Fitting a nanobody to a DUF3293 domain

How does a binder grip a surface that mixes oily patches with charges of both signs? It must cover the nonpolar groups while finding partners for any charges it draws out of water. That is the problem posed by our target, a DUF3293 domain-containing protein from Pseudomonadota. Every structure and binding outcome here is a computed prediction, with no assay behind it.

The target is: MTLKVGLFSSALANLHKTFHVECSVFTTAFNPFSCVVDDDINIARQALLKQDLLEQGLIFIEGIGRHPSGNWPGEPSLLVLGVPLKAAKNLGTRYEQNAVIWNGLDAVPQLMLLR

The starting nanobody is: QVQLVESGGGLVQAGGSLRLSCAASGNIPNIYITGWYRQTPGSQRELVATIAQNRRSDAGNTNYVDSVKGRFTISGDNAKNTVYLQMSSLKPEDTAVYYCNLKGFSRRKPRSYEYWGQGTQVTVSS

The predicted pose of the binder on its target:
């Protein structure tokens, strides 16, 4: 399944129905504020994010975040199910990200800038 | 500009317990990894345990080397900026200098940084 900002995804809509959720967020703990850091730091940050989600009882699916230009190798990312917009923004801010991709009822991924 | 101070080392009989503390001060990042390493003379420092922490969350992610699993517990106290290593069922082979290590992210270069404490001696007598 590939999620594209601004484009309806039937696969995403079906995923939401299957898990009985109305929303989701695609985010990562990698490369805080879009700054490349050492691999061991990124791996530890992602493990901490996963632990945080498990302790909250949230279900997530692993994926790869890629830039639209396509020249970047992508970064390990998580599709976290059932996260309302405010909580999604808080999660991205907690892990020092510039943006998250949030998916609502219409299953159209939205880029949410964090400030 | 992070300082790490280890404490809690000492002499203990085999089967005994010690709790090591690593107190951090200075510009501690919101997300950081604290590790305990140990070293015997003539050997490289070896990892013992790590904890990844976010200061704005209760979550912590811990890892242990196999030789200490079930005997050592790493934990954090965000209010005191302190990480503990609870060592139980100590064996003579646990005798070493124990070092605290902190890794974090900086918006300034270098983006990744690492700090070490001075070490604390743990001696386990048979």
């Amino acid at each position: 399944m590939t999620l594209k900002v601004g484009l309806f995804s039937s696969a995403l809509a079906n995923l939401h129905k299957t898990f009985h959720v109305e929303c989701s967020v695609f985010t990562t703990a990698f490369n805080p504020f879009s700054c490349v850091v050492d691999d061991d730091i990124n791996i530890a940050r992602q493990a901490l994010l996963k632990q945080d989600l498990l302790e909250q009882g949230l279900i997530f699916i692993e994926g790869i975040g890629r830039h639209p230009s396509g020249n970047w190798p992508g970064e390990p990312s998580l599709l976290v199910l059932g996260v309302p917009l405010k909580a999604a923004k808080n999660l991205g801010t907690r892990y020092e990200q510039n943006a998250v991709i949030w998916n609502g009822l219409d299953a159209v991924p939205q880029l949410m800038l964090l400030r | 500009q992070v300082q790490l101070v280890e404490s809690g080392g000492g002499l203990v009989q085999a089967g005994g317990s010690l709790r090591l503390s690593c107190a951090a001060s200075g510009n501690i990042p919101n997300i950081y990894i604290t590790g305990w390493y140990r070293q015997t003379p003539g050997s490289q420092r070896e990892l013992v345990a790590t904890i990844a922490q976010n200061r704005r969350s209760d979550a912590g992610n811990t890892n242990y080397v196999d030789s200490v699993k079930g005997r050592f517990t790493i934990s954090g106290d965000n209010a005191k900026n302190t990480v503990y290593l609870q060592m139980s069922s100590l064996k003579p082979e646990d005798t070493a200098v124990y070092y605290c290590n902190l890794k974090g992210f900086s918006r300034r270069k270098p983006r990744s940084y690492e700090y070490w404490g001075q070490g604390t001696q743990v001696t386990v007598s048979s």

Residues are numbered sequentially along each chain, without an antibody numbering scheme. The binder's loops, CDR1 to CDR3, face target helices carrying D40, L48, R94 and Y95, and a loop running through P32, F33, C35 and V37. Each mutant is made from the running best and compared with it; the starting nanobody holds that place first.

Is binding lost with Q to Y at position 53, F to Q at 105 and Y to E at 113? Yes, predicted binding declines. In CDR3, F105 lies against target P32, F33, C35 and V37, while Y113 has no stable contact; Q53 in CDR2 grazes target L48. The mutant cannot be placed reliably. Losing the nonpolar ring is a plausible cause, though not an isolated one.

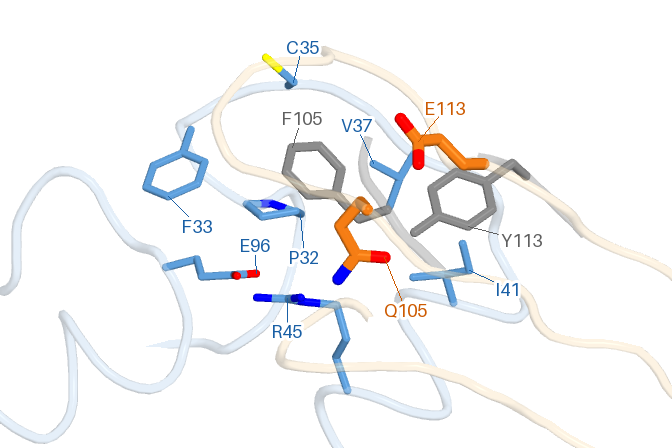
F to Q at 105 and Y to E at 113 near target P32, F33, C35 and V37, with old side chains gray, new ones orange and target residues blue. The close-ups each come from a single predicted structure, whose polar contacts are dashed; only those that persist from model to model count as bonds in the text.

Does N to D at position 54 make a stronger binder or a weaker one? A stronger one, by prediction. In CDR2, asparagine only brushes target L48, R94 and Y95. Aspartate forms a salt bridge with R94, apparently outweighing the new closeness of binder R56 to that same positive charge. This becomes the running best.

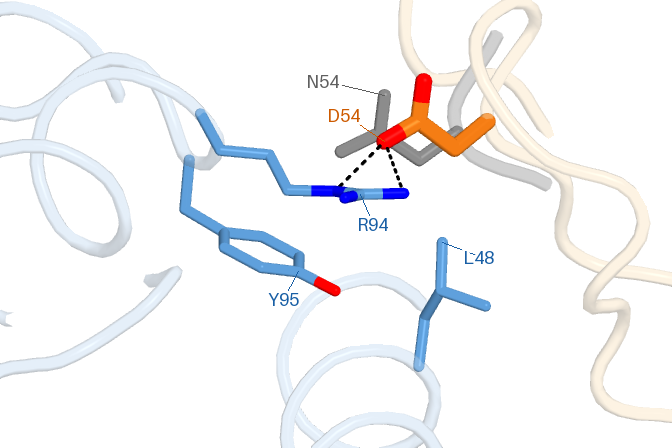
N to D at 54 with target L48, R94 and Y95.

Does R to L at position 107 help or harm? Neither, really, in the model. Both side chains rest on target F33 from CDR3, suggesting that a hydrocarbon stretch is enough. Removing the positive charge near target R115 brings no evident gain, so arginine stays.

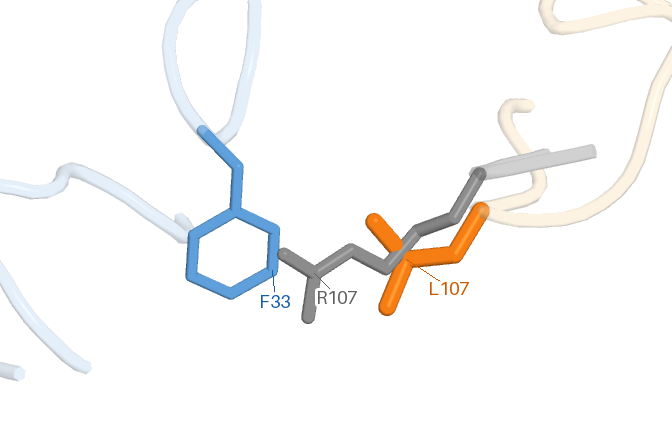
R to L at 107 with target F33.

What is the verdict on S to E at position 57, G to D at 104 and R to S at 111? Severely detrimental to predicted binding. S57 in CDR2 hydrogen-bonds to target R94; in CDR3, G104 skims target I41 and R111 touches C35. No dependable arrangement emerges for the mutant, so we cannot apportion blame.

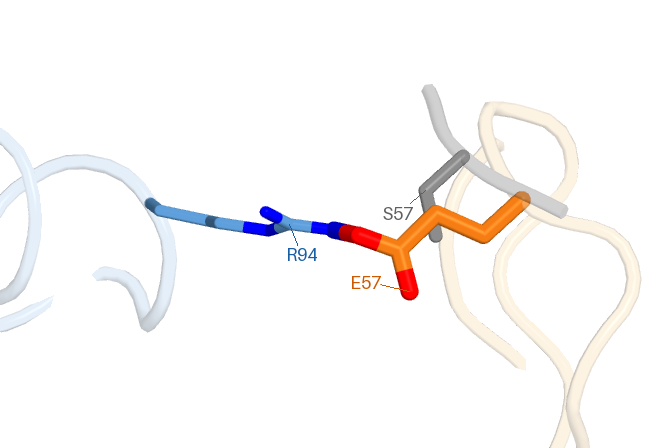
S to E at 57 with target R94.

Is binding lost with A to R at position 52? Yes, it is predicted to fall sharply. This small CDR2 residue sits against A44 on a target helix. With arginine the binder finds no convincing placement, probably because a long, charged side chain cannot fit there.

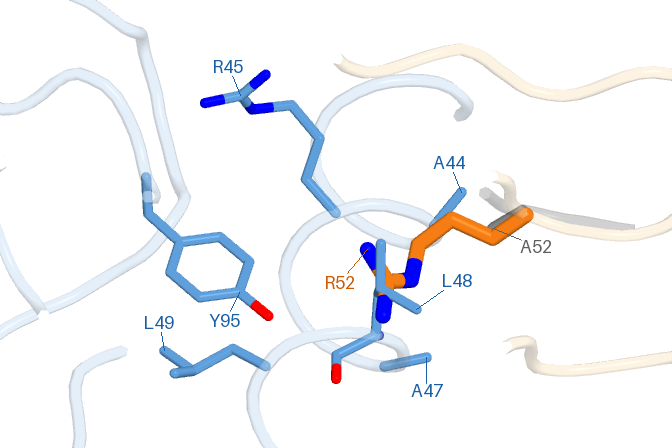
A to R at 52, laid onto the earlier pose, with target A44, R45, L48 and Y95.

Is the mutant with R to G at position 56 stronger or weaker? Weaker, as modelled. Despite their like charges, this CDR2 arginine hydrogen-bonds to the backbone of target R94. Glycine hardly reaches that residue, and in this setting the lost bond may matter more than the relieved repulsion.

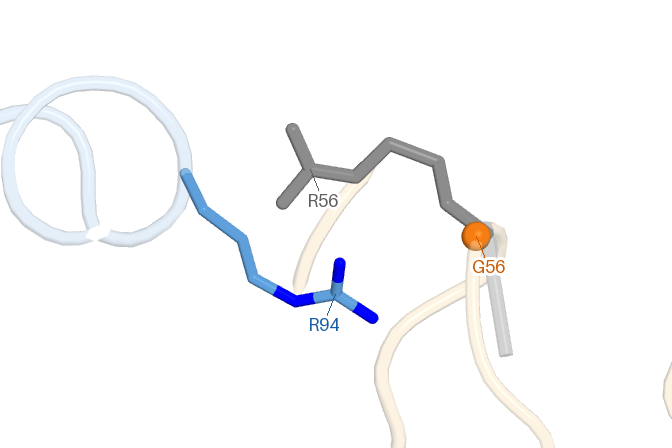
R to G at 56 with target R94.

Does K to N at position 103 help or harm? It harms predicted binding badly. This CDR3 lysine forms a salt bridge with target D40 and leans on I41. Asparagine, short and neutral, cannot supply that charge pair, and the mutant's position on the target becomes uncertain.

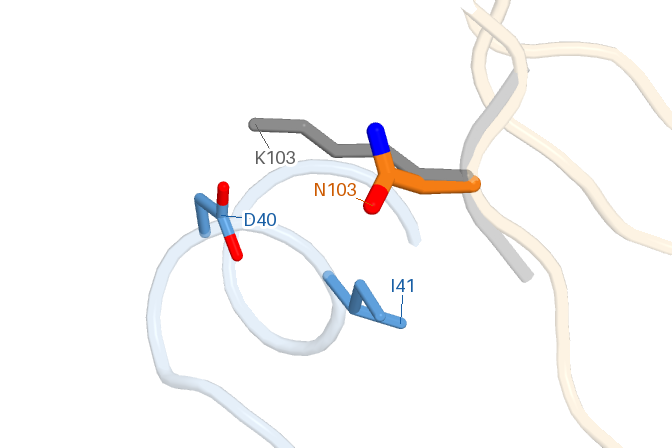
K to N at 103, laid onto the earlier pose, with target D40 and I41.

And the verdict on P to R at position 110? Beneficial, the computation says. Proline makes no lasting contact, whereas arginine takes over target C35 from binder R111. Binder S112 also shifts from target D38 to V37, so the gain may come from a resettled CDR3. The running best now carries R110 alongside D54.

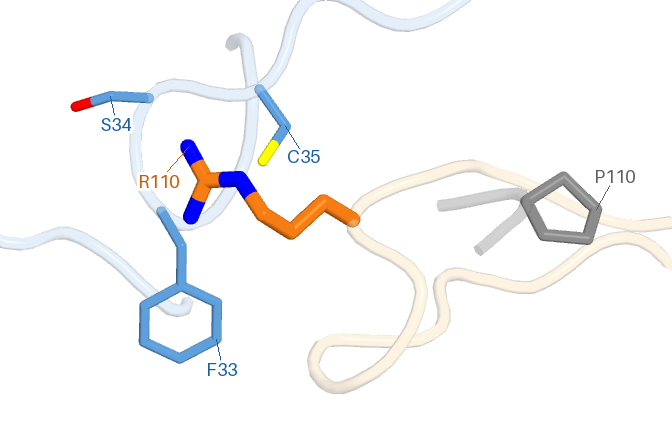
P to R at 110, the old binder laid onto the new pose, with target F33, S34 and C35.

Is binding lost with Y to F at position 32, D to H at 54 and R to G at 56? No, the prediction shows a gain. Histidine gives up the salt bridge but nestles against target L48, R94 and Y95, hydrogen-bonding to the last two, as suits a polar ring. Position 32 in CDR1 stays off the target, and G56 lets go of R94. Binder N30 gains a hydrogen bond to target E96, and framework N61 meets target L48 and Q51. H54 is a likely contributor, but credit belongs to the set. All three enter the running best, even though G56 alone was a setback.

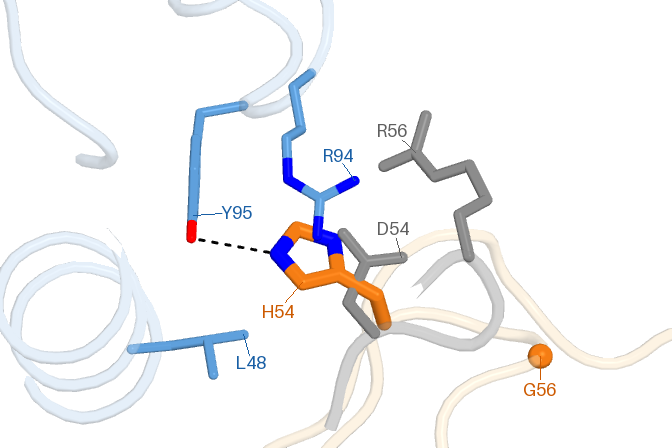
D to H at 54 and R to G at 56 with target L48, R94 and Y95.

Do H to N at position 54, R to T at 108 and R to P at 110 give a stronger binder or a weaker one? A weaker one, in the model. Asparagine loses the ring's hydrogen bonds, and proline hands target C35 back to binder R111. Position 108 in CDR3 has no stable contact either way. Either reversion could explain the decline.

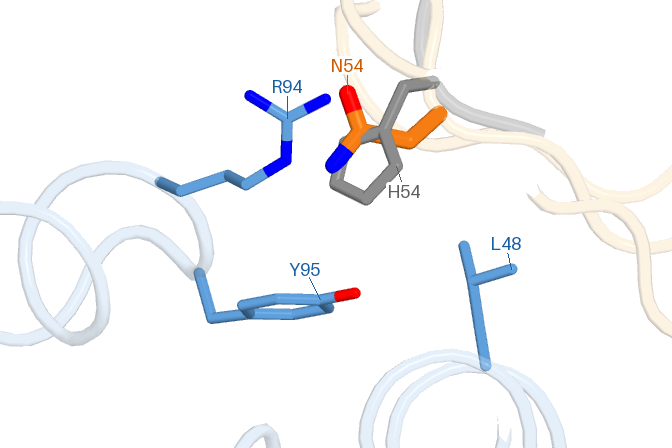
H to N at 54 with target L48, R94 and Y95.

Does K to E at position 103 help or harm? It does great harm to computed binding. Glutamate still touches target I41, but the salt bridge gives way to a negative charge beside target D38 and D40. Together with the asparagine result, this argues for a positive charge here.

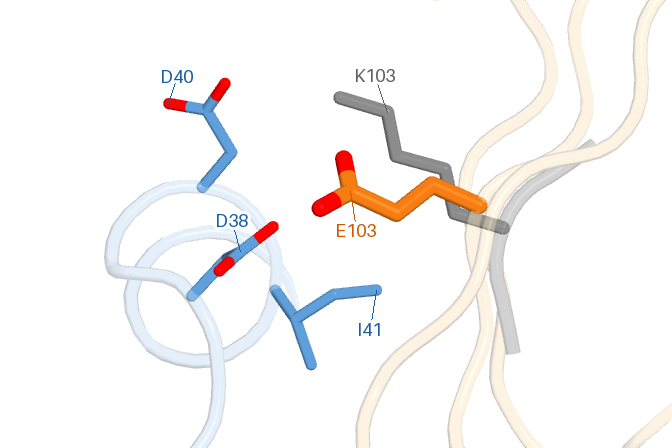
K to E at 103 with target D38, D40 and I41.

How should we judge I to L at position 33, K to V at 103 and S to E at 112? As highly detrimental, by prediction. Leucine in CDR1 keeps the contact with target A44. Valine keeps target I41 but loses the bridge to D40. E112 extends from target V37 to D38 and I41, bringing like charges together. Both charge changes are suspects.

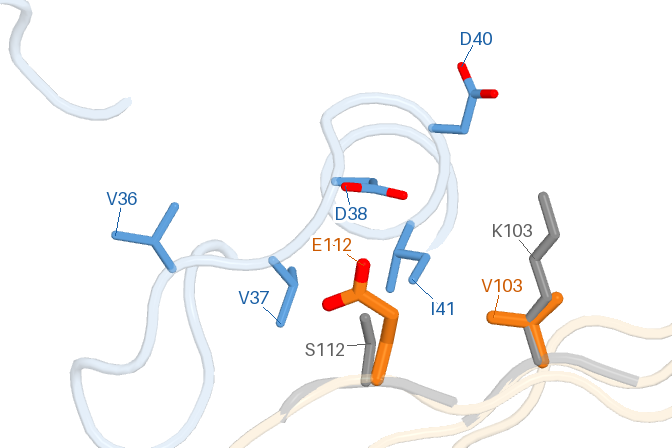
S to E at 112 and K to V at 103 with target V37, D38, D40 and I41.

Is binding lost with I to Y at position 31, Q to M at 53 and H to E at 54? Yes, expected binding drops steeply. I31 in CDR1 fits against target R45 and Y95, Q53 is marginal, and H54 bonds to target R94 and Y95. The mutant has no trustworthy placement. Crowding by tyrosine is possible; negative charge at 54 is a poor explanation alone, since aspartate helped earlier.

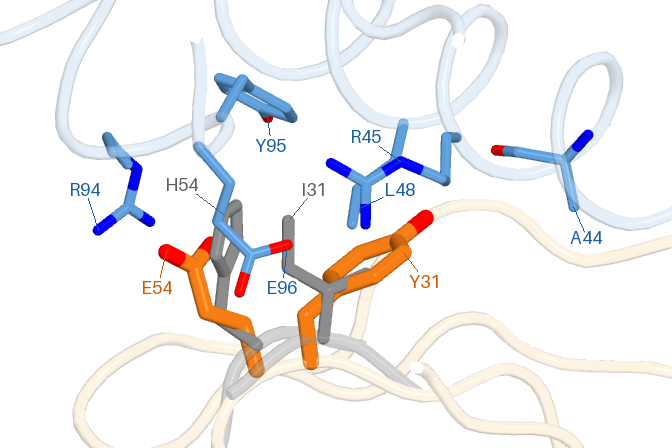
I to Y at 31 and H to E at 54, laid onto the earlier pose, with target R45, R94 and Y95.

Is the mutant with R to K at position 110 stronger or weaker? Neither; it is predicted to bind about equally. Lysine touches target C35 as arginine does, so either long, positive side chain seems to serve. Arginine stays.

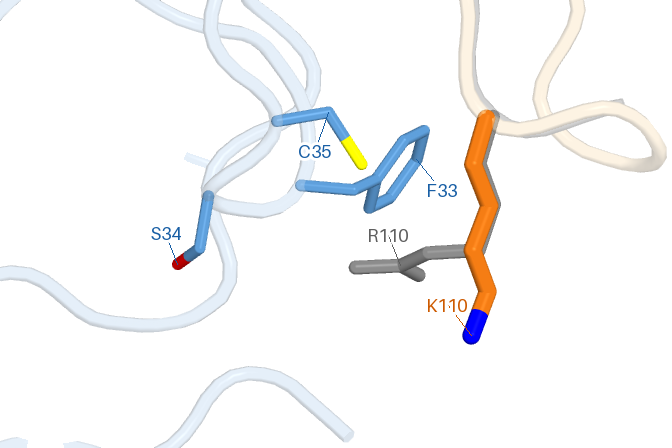
R to K at 110 with target F33, S34 and C35.

Do I to V at position 31, F to L at 105 and R to S at 110 help or harm? They harm modelled binding greatly. Valine keeps target R45 but loses Y95, leucine trades target V37 for F33, and serine scarcely reaches C35. Binder N30 also swaps its bond to target E96 for one to R94's backbone. Three smaller side chains plausibly leave a looser fit.

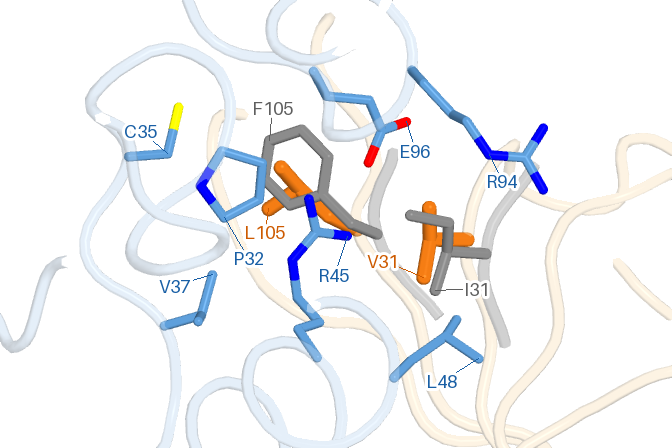
F to L at 105 and I to V at 31 with target P32, C35, V37 and R45.

What is the verdict on N to Y at position 30, I to V at 33 and F to A at 105? Strongly detrimental, as computed. Tyrosine in CDR1 touches target R94 and E96 without asparagine's hydrogen bond, and valine retains target A44. Alanine holds target P32 but abandons C35 and V37, while binder H54 loses its bond to target Y95. The missing phenyl ring is again suspect, though unproven.

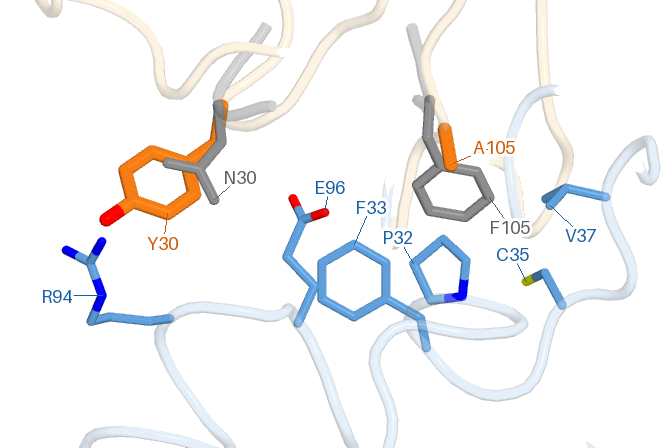
F to A at 105 and N to Y at 30 with target P32, C35, V37, R94 and E96.

Is binding lost with N to D at position 30, R to G at 107 and R to H at 110? Yes, the model shows a decline. Aspartate replaces the hydrogen bond to target E96 with a like-charge encounter, and glycine nearly releases target F33. Histidine keeps target C35, so the other two look likelier causes.

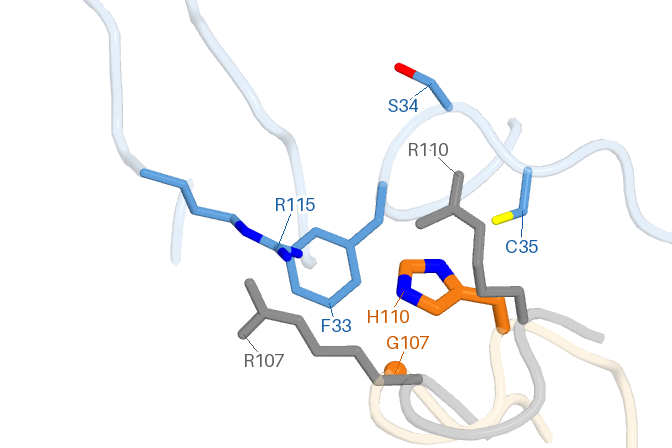
R to H at 110 and R to G at 107 with target F33, C35 and R115.

Does N to R at position 30 make a stronger binder or a weaker one? Neither; predicted binding is about level. Arginine only grazes target T93 and E96, forming no salt bridge. The contacts do not explain why losing the hydrogen bond costs so little. Asparagine stays.

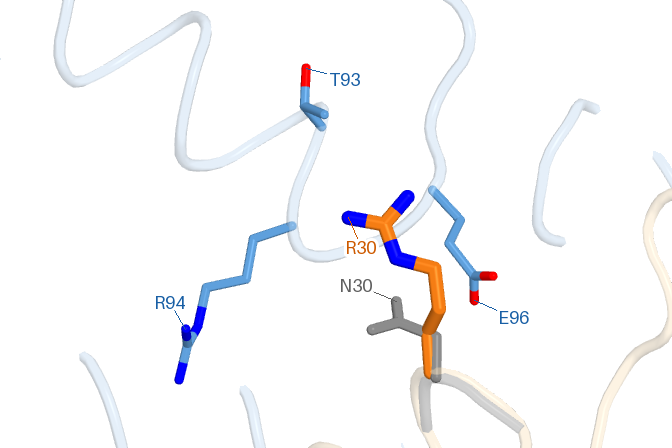
N to R at 30 with target T93, R94 and E96.

The best design overall therefore carries Y to F at position 32, N to H at 54, R to G at 56 and P to R at 110. It is predicted to bind far better than the start, with a confidently modelled interface.

Its sequence is: QVQLVESGGGLVQAGGSLRLSCAASGNIPNIFITGWYRQTPGSQRELVATIAQHRGSDAGNTNYVDSVKGRFTISGDNAKNTVYLQMSSLKPEDTAVYYCNLKGFSRRKRRSYEYWGQGTQVTVSS

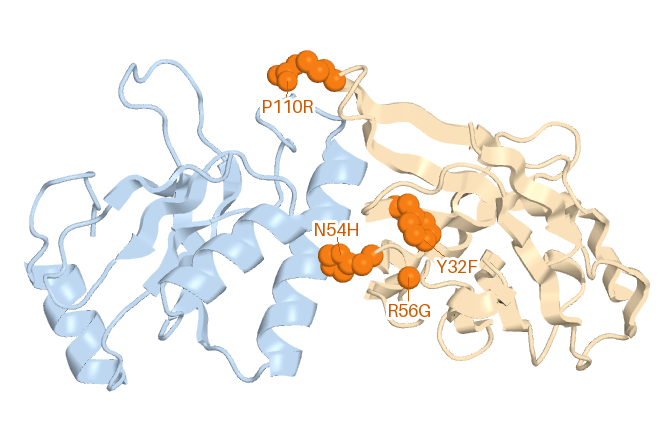
The final complex, target pale blue and binder pale orange, with side chains that differ from the start as orange spheres.

What does this target want? The predictions favor lysine at binder position 103, paired with target D40, and a small residue at 52 against the helix. They favor a partner for target R94 at 54: aspartate helps, and histidine, in the company of F32 and G56, also engages target L48 and Y95. Along the target loop they favor a long arginine or lysine at 110 for C35, and arginine or leucine at 107 for F33. Phenylalanine at 105 and isoleucine at 31 look worth keeping for nonpolar contact, although neither is tested alone.

The predictions argue against bulk at 52, a neutral or negative residue at 103, and removing R56 by itself while D54 is present. More tentatively, they discourage acidic side chains facing target D38 or E96, and shrinking several contact residues at once.